Student: The target is a RelE/ParE family toxin from a bacterial type II toxin-antitoxin system: MCCSLRIKRSAAKALAELPNADRLRLVAAIDKLCEVPAAGSALKGEFEGLRRLRVGRYRIVCEWQQQELVVLVVRVGHRKEVYR

The starting design is a 93-residue minibinder: PPKIEVSEAELRAIARRFARRAKEITGGDGRATRLAQALFIEITLALAEGDDRAALETIREAPPGHRAFLRDARRELRRMSADSLERLLDIII

Here is the predicted structure of the unmutated complex.
Amino acid sequence: MCCSLRIKRSAAKALAELPNADRLRLVAAIDKLCEVPAAGSALKGEFEGLRRLRVGRYRIVCEWQQQELVVLVVRVGHRKEVYR
Amino acid sequence: PPKIEVSEAELRAIARRFARRAKEITGGDGRATRLAQALFIEITLALAEGDDRAALETIREAPPGHRAFLRDARRELRRMSADSLERLLDIII
């Protein structure tokens, strides 16, 4: 792995609240993004400077800062459990 | 007070307006713009979950130069239903 990883405090809190299996899947996917940048995609429209990584029902909003991958937001998809 | 439902056309306009405003308030600085836009998304998510306290904390922890922009976003987004806010997130993400 040739990139540094930083996670914004609010995103780290969201990760810590996830079931252990989900958190491990998300962390693994984030680590892989350093090796395979094409695994993510740009956000839509004028937000295109930000990146999205989809992992099952989760969306991770991130950006590259020089050679550092910064995780900014962790979002659960809009399923019934999100609306409870 | 009742929340409003917002049409898809209006949601797209809101997304475009705040994304552009983020660029304007930062003078086009790429990193500052991306941060302002990411924080806008975070406030939208907090409000979609009904968590205004988290939205206010996001603003409090933001860089001083971003706070007025984020307060304006919160003021406008707070009027919207959770469903409209979720649709806004789908348009952006």

How does it sit?

Tutor: The structures and binding effects are all computed, not measured, and may be mistaken. Binder helix 2 lies across the target's strands, with R34 pairing with target E63. Helix 1 meets the loop carrying target E46 and F47, and binder Q37, F40, I41 and I92 gather around that phenylalanine. Helix 5 also reaches target K44 and R75. Each trial mutates the baseline, meaning the best binder so far.

Student: In helix 5, I92 rests against target F47 and shares a backbone hydrogen bond with target K44. Would I92→P hurt binding?

Tutor: Yes, it's predicted to hurt badly, and no reliable pose emerges. Proline lacks an amide hydrogen and distorts helices, so it may disrupt that backbone pairing as well as the packing.

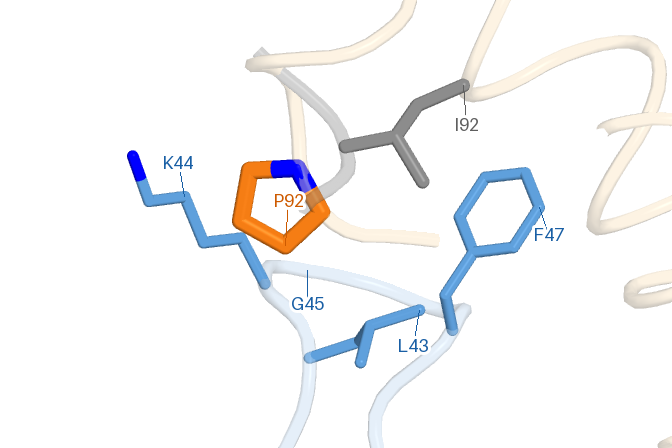
I92→P laid onto the baseline pose near target K44 and F47, with the old side chain gray, the new one orange and target residues blue. In every panel, a dashed line is a polar contact in that particular model; the text counts only contacts that most of the models share.

Student: Q37 in helix 2 touches target F47 and hydrogen-bonds to the backbone of target E46, while I91 in helix 5 grazes target K44. Is Q37→V with I91→E better, worse or the same?

Tutor: Far worse in the prediction, with no dependable placement. Valine's side chain cannot make glutamine's hydrogen bond, though either mutation could be responsible.

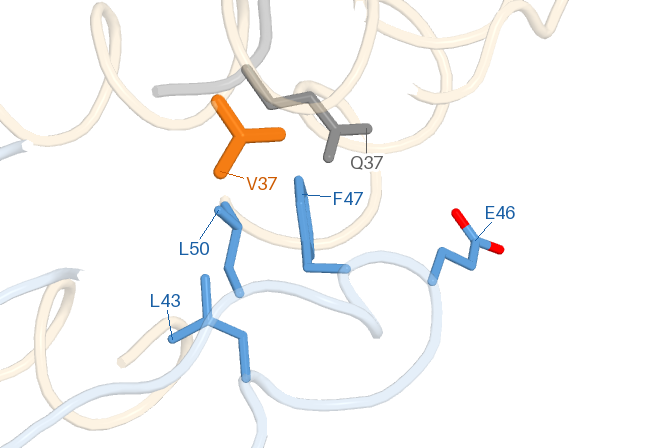
Q37→V beside target L43, E46, F47 and L50.

Student: L45 in helix 2 leans on target R75. What would you expect L45→M to do to binding?

Tutor: Probably strengthen it, so it enters the baseline. M45 reaches both target R59 and R75, and binder D51 gains a salt bridge to R75. Flexible methionine may fit better along the arginines' hydrocarbon stems.

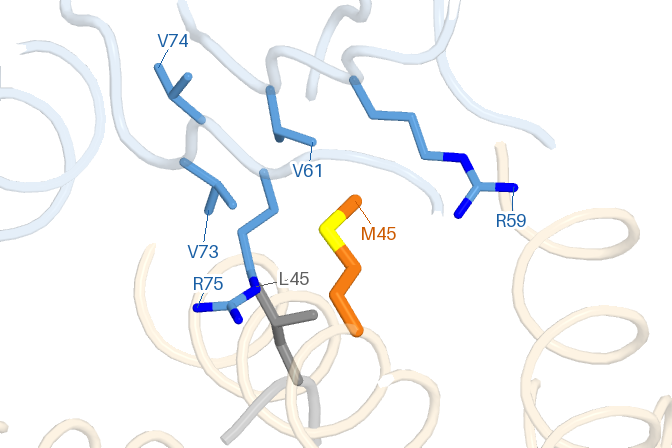
L45→M among target R59, V61, V73 and R75.

Student: With that methionine against target R59 and R75, how would you classify binding after M45→E?

Tutor: Sharply decreased, by the prediction, and the pose is uncertain. Glutamate looks complementary to arginine, but this spot apparently needs nonpolar packing, and burying a charge is costly.

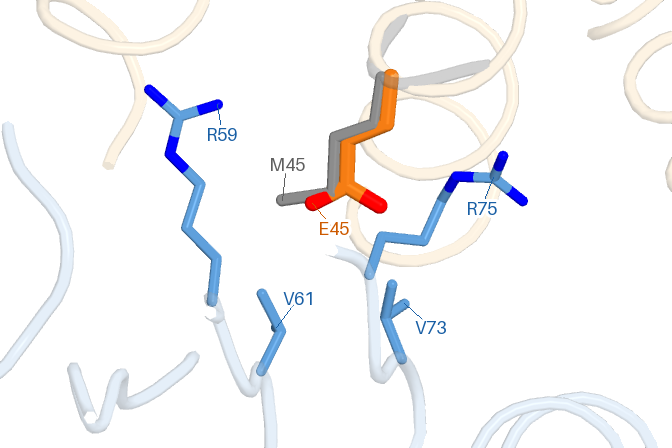
M45→E laid onto the baseline pose near target R59 and R75.

Student: In helix 1, R16 brushes target E46, and A19 sits against target E46 and F47. Does R16→K with A19→H improve recognition?

Tutor: No, predicted recognition worsens greatly. K16 still only brushes E46. H19 hydrogen-bonds to E46 but leaves F47, while binder R20 loses its salt bridge to E46 and binder A38 loses touch with target L50. Histidine may crowd the loop, although its effect isn't isolated.

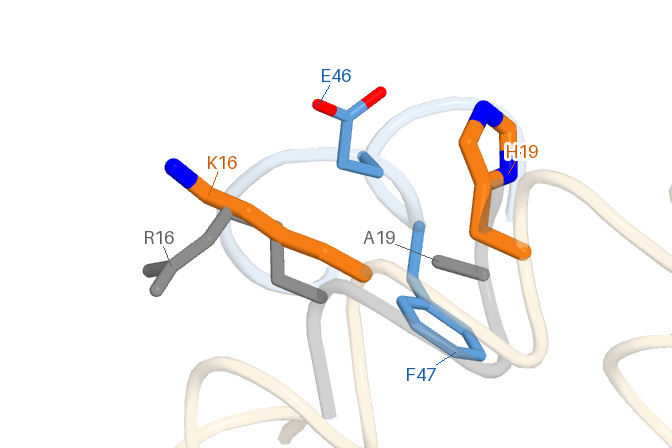
A19→H and R16→K beside target E46 and F47.

Student: Take the same alanine, against target E46 and F47. Does the A19→I variant bind less or more avidly than the baseline?

Tutor: Much less avidly, as modelled, with no convincing pose. A branched side chain probably needs more room than this loop leaves.

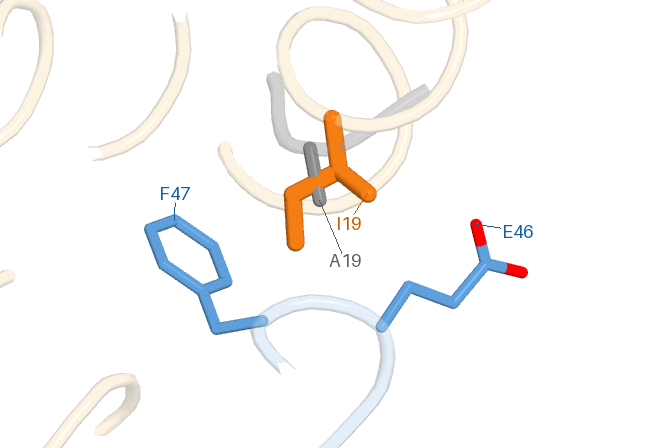
A19→I beside target E46 and F47.

Student: D90 in helix 5 makes a backbone hydrogen bond to target K44. Would D90→W hurt how the binder sticks?

Tutor: Yes, it's expected to hurt. W90 keeps that bond and touches target E81, but binder D51 loses its bridge to target R75, and binder I93 leaves target L43. An acid may suit this arginine-rich region better than a bulky ring.

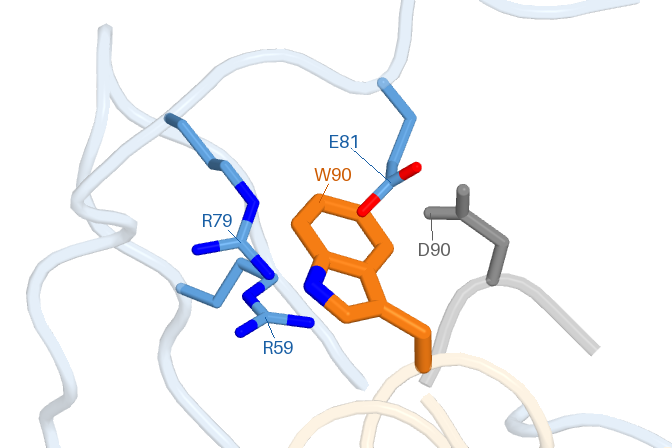
D90→W with target R59, R79 and E81.

Student: In helix 2, R34 lies against target G49, L50 and E63, forming a salt bridge with the last, while A46 skims target R75. How does R34→S with A46→S compare with the baseline?

Tutor: It's predicted to be worse. S34 hydrogen-bonds to E63 but gives up the bridge and the G49 and L50 contacts, and S46 has no lasting partner. Binder M45 replaces binder E42 against target V73, and salt bridges from binder D51 to target R75 and binder E57 to target K13 disappear. Losing arginine's reach and charge is a plausible cause, but both mutations may contribute.

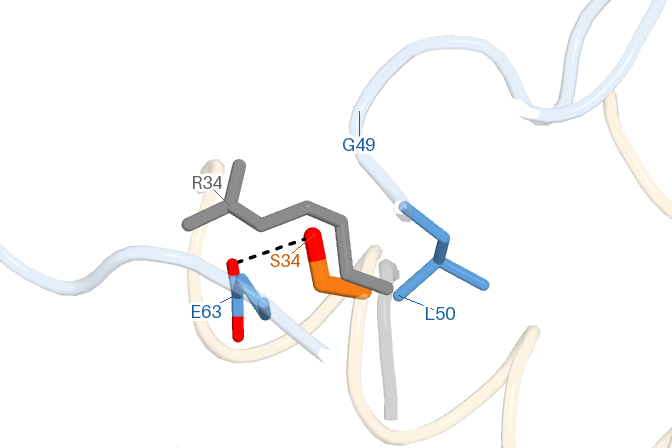
R34→S beside target G49, L50 and E63.

Student: I41 in helix 2 presses on target F47, and L89 in helix 5 just reaches target R59. What should I41→V with L89→D do to binding?

Tutor: Probably weaken it greatly, and the binder finds no settled position. Both mutations remove nonpolar surface, which may loosen the interface, but their effects can't be separated.

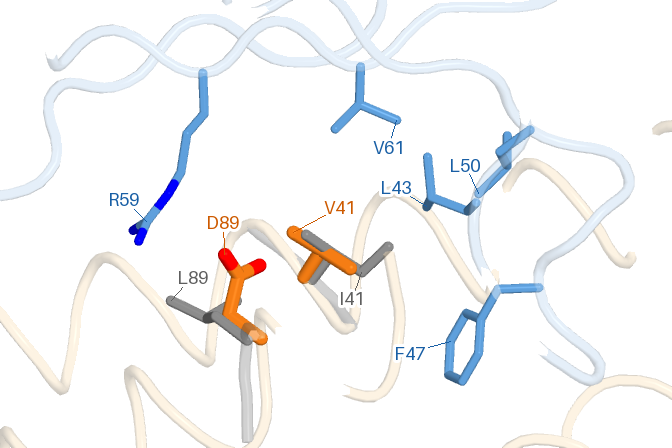
I41→V and L89→D laid onto the baseline pose near target F47, L50 and R59.

Student: A15 in helix 1 has only glancing contact with target F47. Is binding increased, decreased or unchanged by A15→M?

Tutor: Greatly decreased, in the prediction. M15 actually makes fuller contact with F47, so the contacts don't explain the loss.

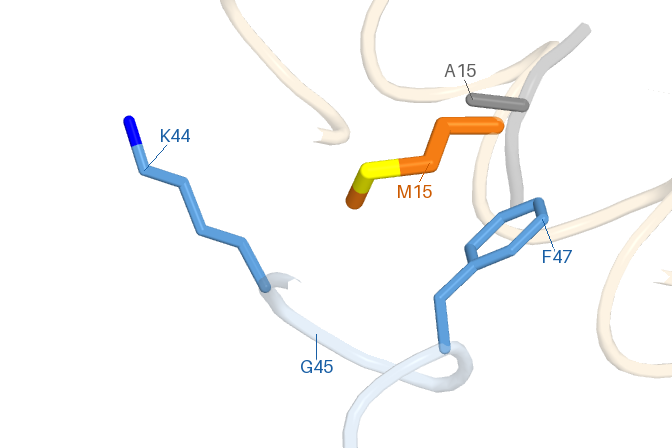
A15→M near target K44, G45 and F47.

Student: Back to I92, with its target F47 contact and backbone bond to target K44. Does I92→S improve recognition?

Tutor: No, computed recognition is far poorer, with no trustworthy pose. Serine can still make a backbone bond, unlike proline, so the two results together suggest that isoleucine's packing against F47 matters in itself.

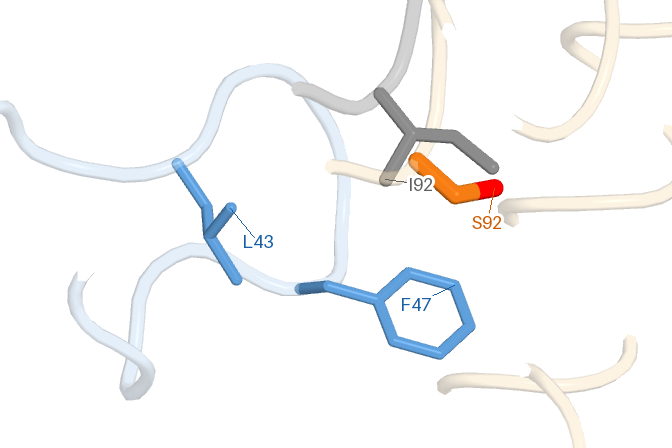
I92→S beside target L43 and F47.

Student: In helix 2, A38 nestles against target L50 and L72, and E42 touches target V73. Is binding less or more avid with A38→L and E42→A?

Tutor: Far less avid, as predicted, and no clear pose emerges. Leucine may overfill a tight space, though removing the glutamate could also matter.

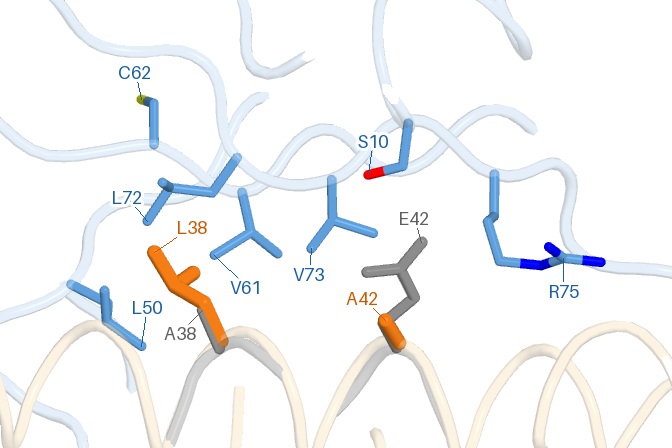
A38→L and E42→A laid onto the baseline pose near target S10, L50, L72 and V73.

Student: A15 still only grazes target F47. Would A15→L hurt binding?

Tutor: Yes, it's predicted to hurt severely, leaving the placement unresolved. Since methionine also fares badly, this position seems to need a small side chain.

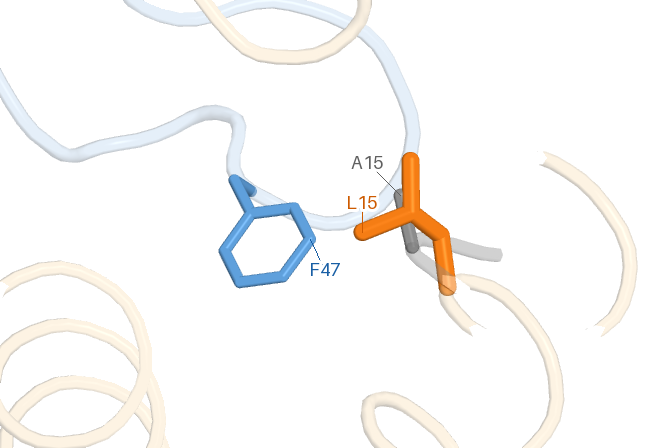
A15→L beside target F47.

Student: In helix 2, L35 contacts target K8, and A38 contacts target L50 and L72. Is L35→V with A38→E better, worse or the same?

Tutor: Much worse, as computed, without a reliable pose. Glutamate would bring bulk and charge against two leucines, and valine favors helices less than leucine does. Either could account for it.

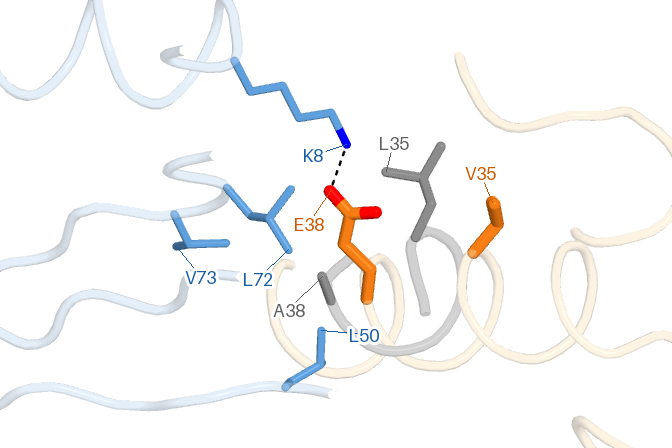
A38→E and L35→V near target K8, L50 and L72.

Student: R34 has its salt bridge to target E63 and its contacts with target G49 and L50. What do you expect R34→I alone to do?

Tutor: Probably weaken binding. I34 touches all three residues but cannot form the bridge. Serine loses it too, which points to the charge pair as arginine's advantage.

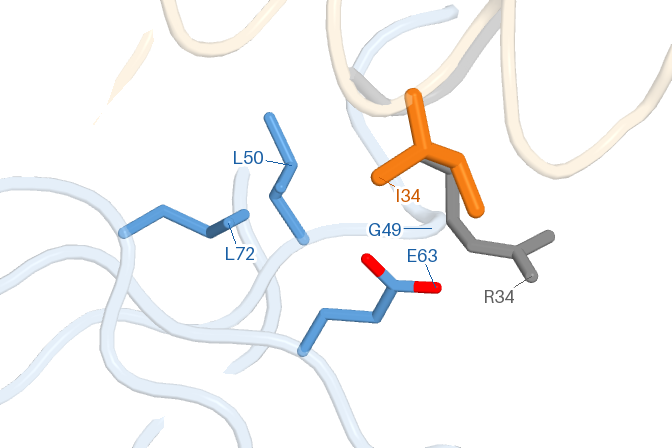
R34→I with target G49, L50, E63 and L72.

Student: A19 sits against target E46 and F47. E49, in helix 2, forms a salt bridge with target R75 and touches target H78. How would you classify binding after A19→G with E49→Y?

Tutor: Increased, according to the prediction, so both join M45 in the baseline. G19 only brushes E46 and F47, and Y49 skims target V76. Binder K23 and E42 gain salt bridges to target E46 and K8, respectively, and binder I41 takes over from E42 against target V73. Binder A38 loses target L50, and M45 loses target R59. The binder may be settling differently, but neither mutation can be credited alone.

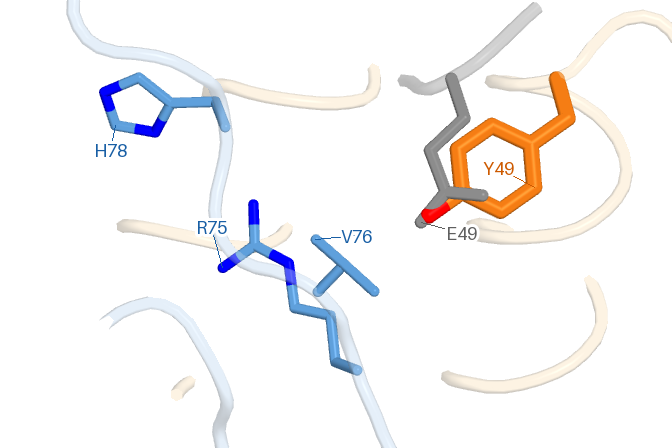
E49→Y near target R75, V76 and H78.

Student: A46 in helix 2 now has no consistent contact with the target. Does A46→V improve recognition?

Tutor: No, predicted recognition worsens. V46 has no regular partner either, and binder A38 regains target L50, so the contacts offer no explanation. Valine's poorer fit to a helix is one possibility.

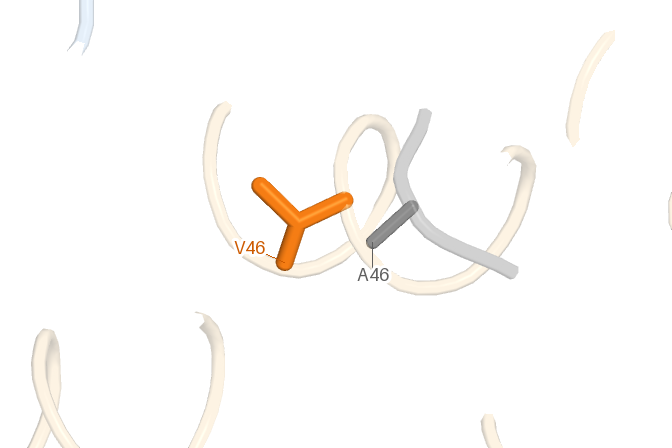
A46→V, with no target residue close enough to be drawn.

Student: A38 now rests on target L72, and L89 on target R75. Does the variant with A38→M and L89→Y bind less or more avidly?

Tutor: Much less avidly, as modelled. M38 adds target L50 and E63, and Y89 stays on R75. Binder E57 gains a bridge to target R9, and binder I93 touches target L43. However, binder E42 loses its bridge to target K8, and binder E86 and D90 lose backbone hydrogen bonds to target R75 and K44. Extra bulk at either site may push those polar pairs apart.

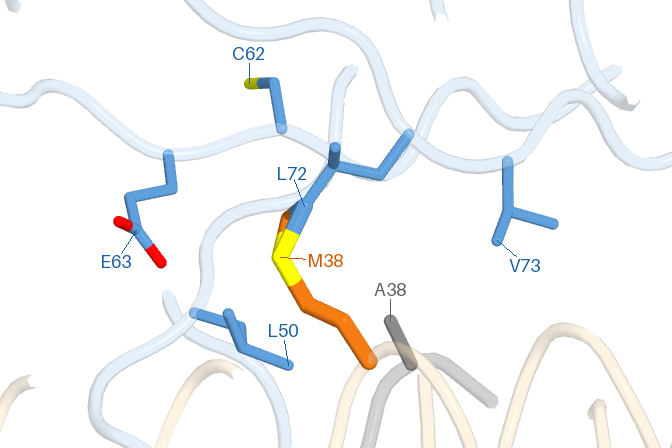
A38→M among target L50, E63, L72 and V73.

Student: Which design is best overall?

Tutor: The one carrying A19→G, L45→M and E49→Y. It is predicted to bind far better than the start, with a confidently modelled interface: PPKIEVSEAELRAIARRFGRRAKEITGGDGRATRLAQALFIEITMALAYGDDRAALETIREAPPGHRAFLRDARRELRRMSADSLERLLDIII

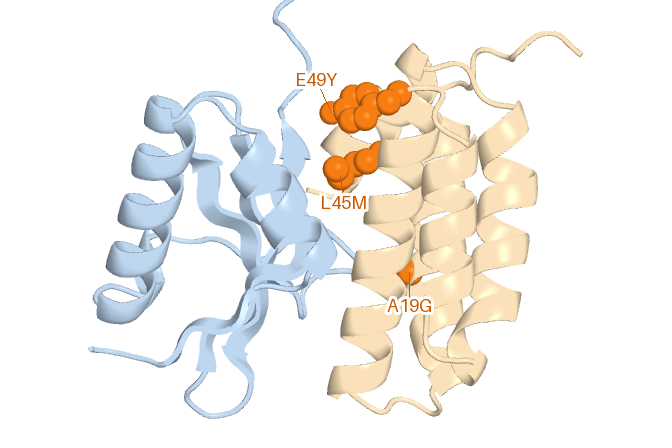
The whole final complex, with the target pale blue, the binder pale orange and side chains that differ from the start as orange spheres.

Student: What does this target want from a binder?

Tutor: The predictions favor nonpolar packing around target F47 from binder F40, I41 and I92, with Q37 and I92 hydrogen-bonding to that loop's backbone. At binder position 45, near target V73 and R75, they prefer methionine to leucine and strongly disfavor glutamate.

Around that core they favor matched charges. Binder R34 with target E63 has the most direct support. The best design also pairs binder R20 and K23 with target E46, binder E42 with target K8, and binder E86 and D90 with target R75.

They favor small residues at binder positions 15 and 19, and probably 38, although its larger replacements all come with a second mutation. They argue against proline or serine at 92, tryptophan at 90 and valine at 46, and against bulk that adds contacts at the expense of existing salt bridges and backbone hydrogen bonds.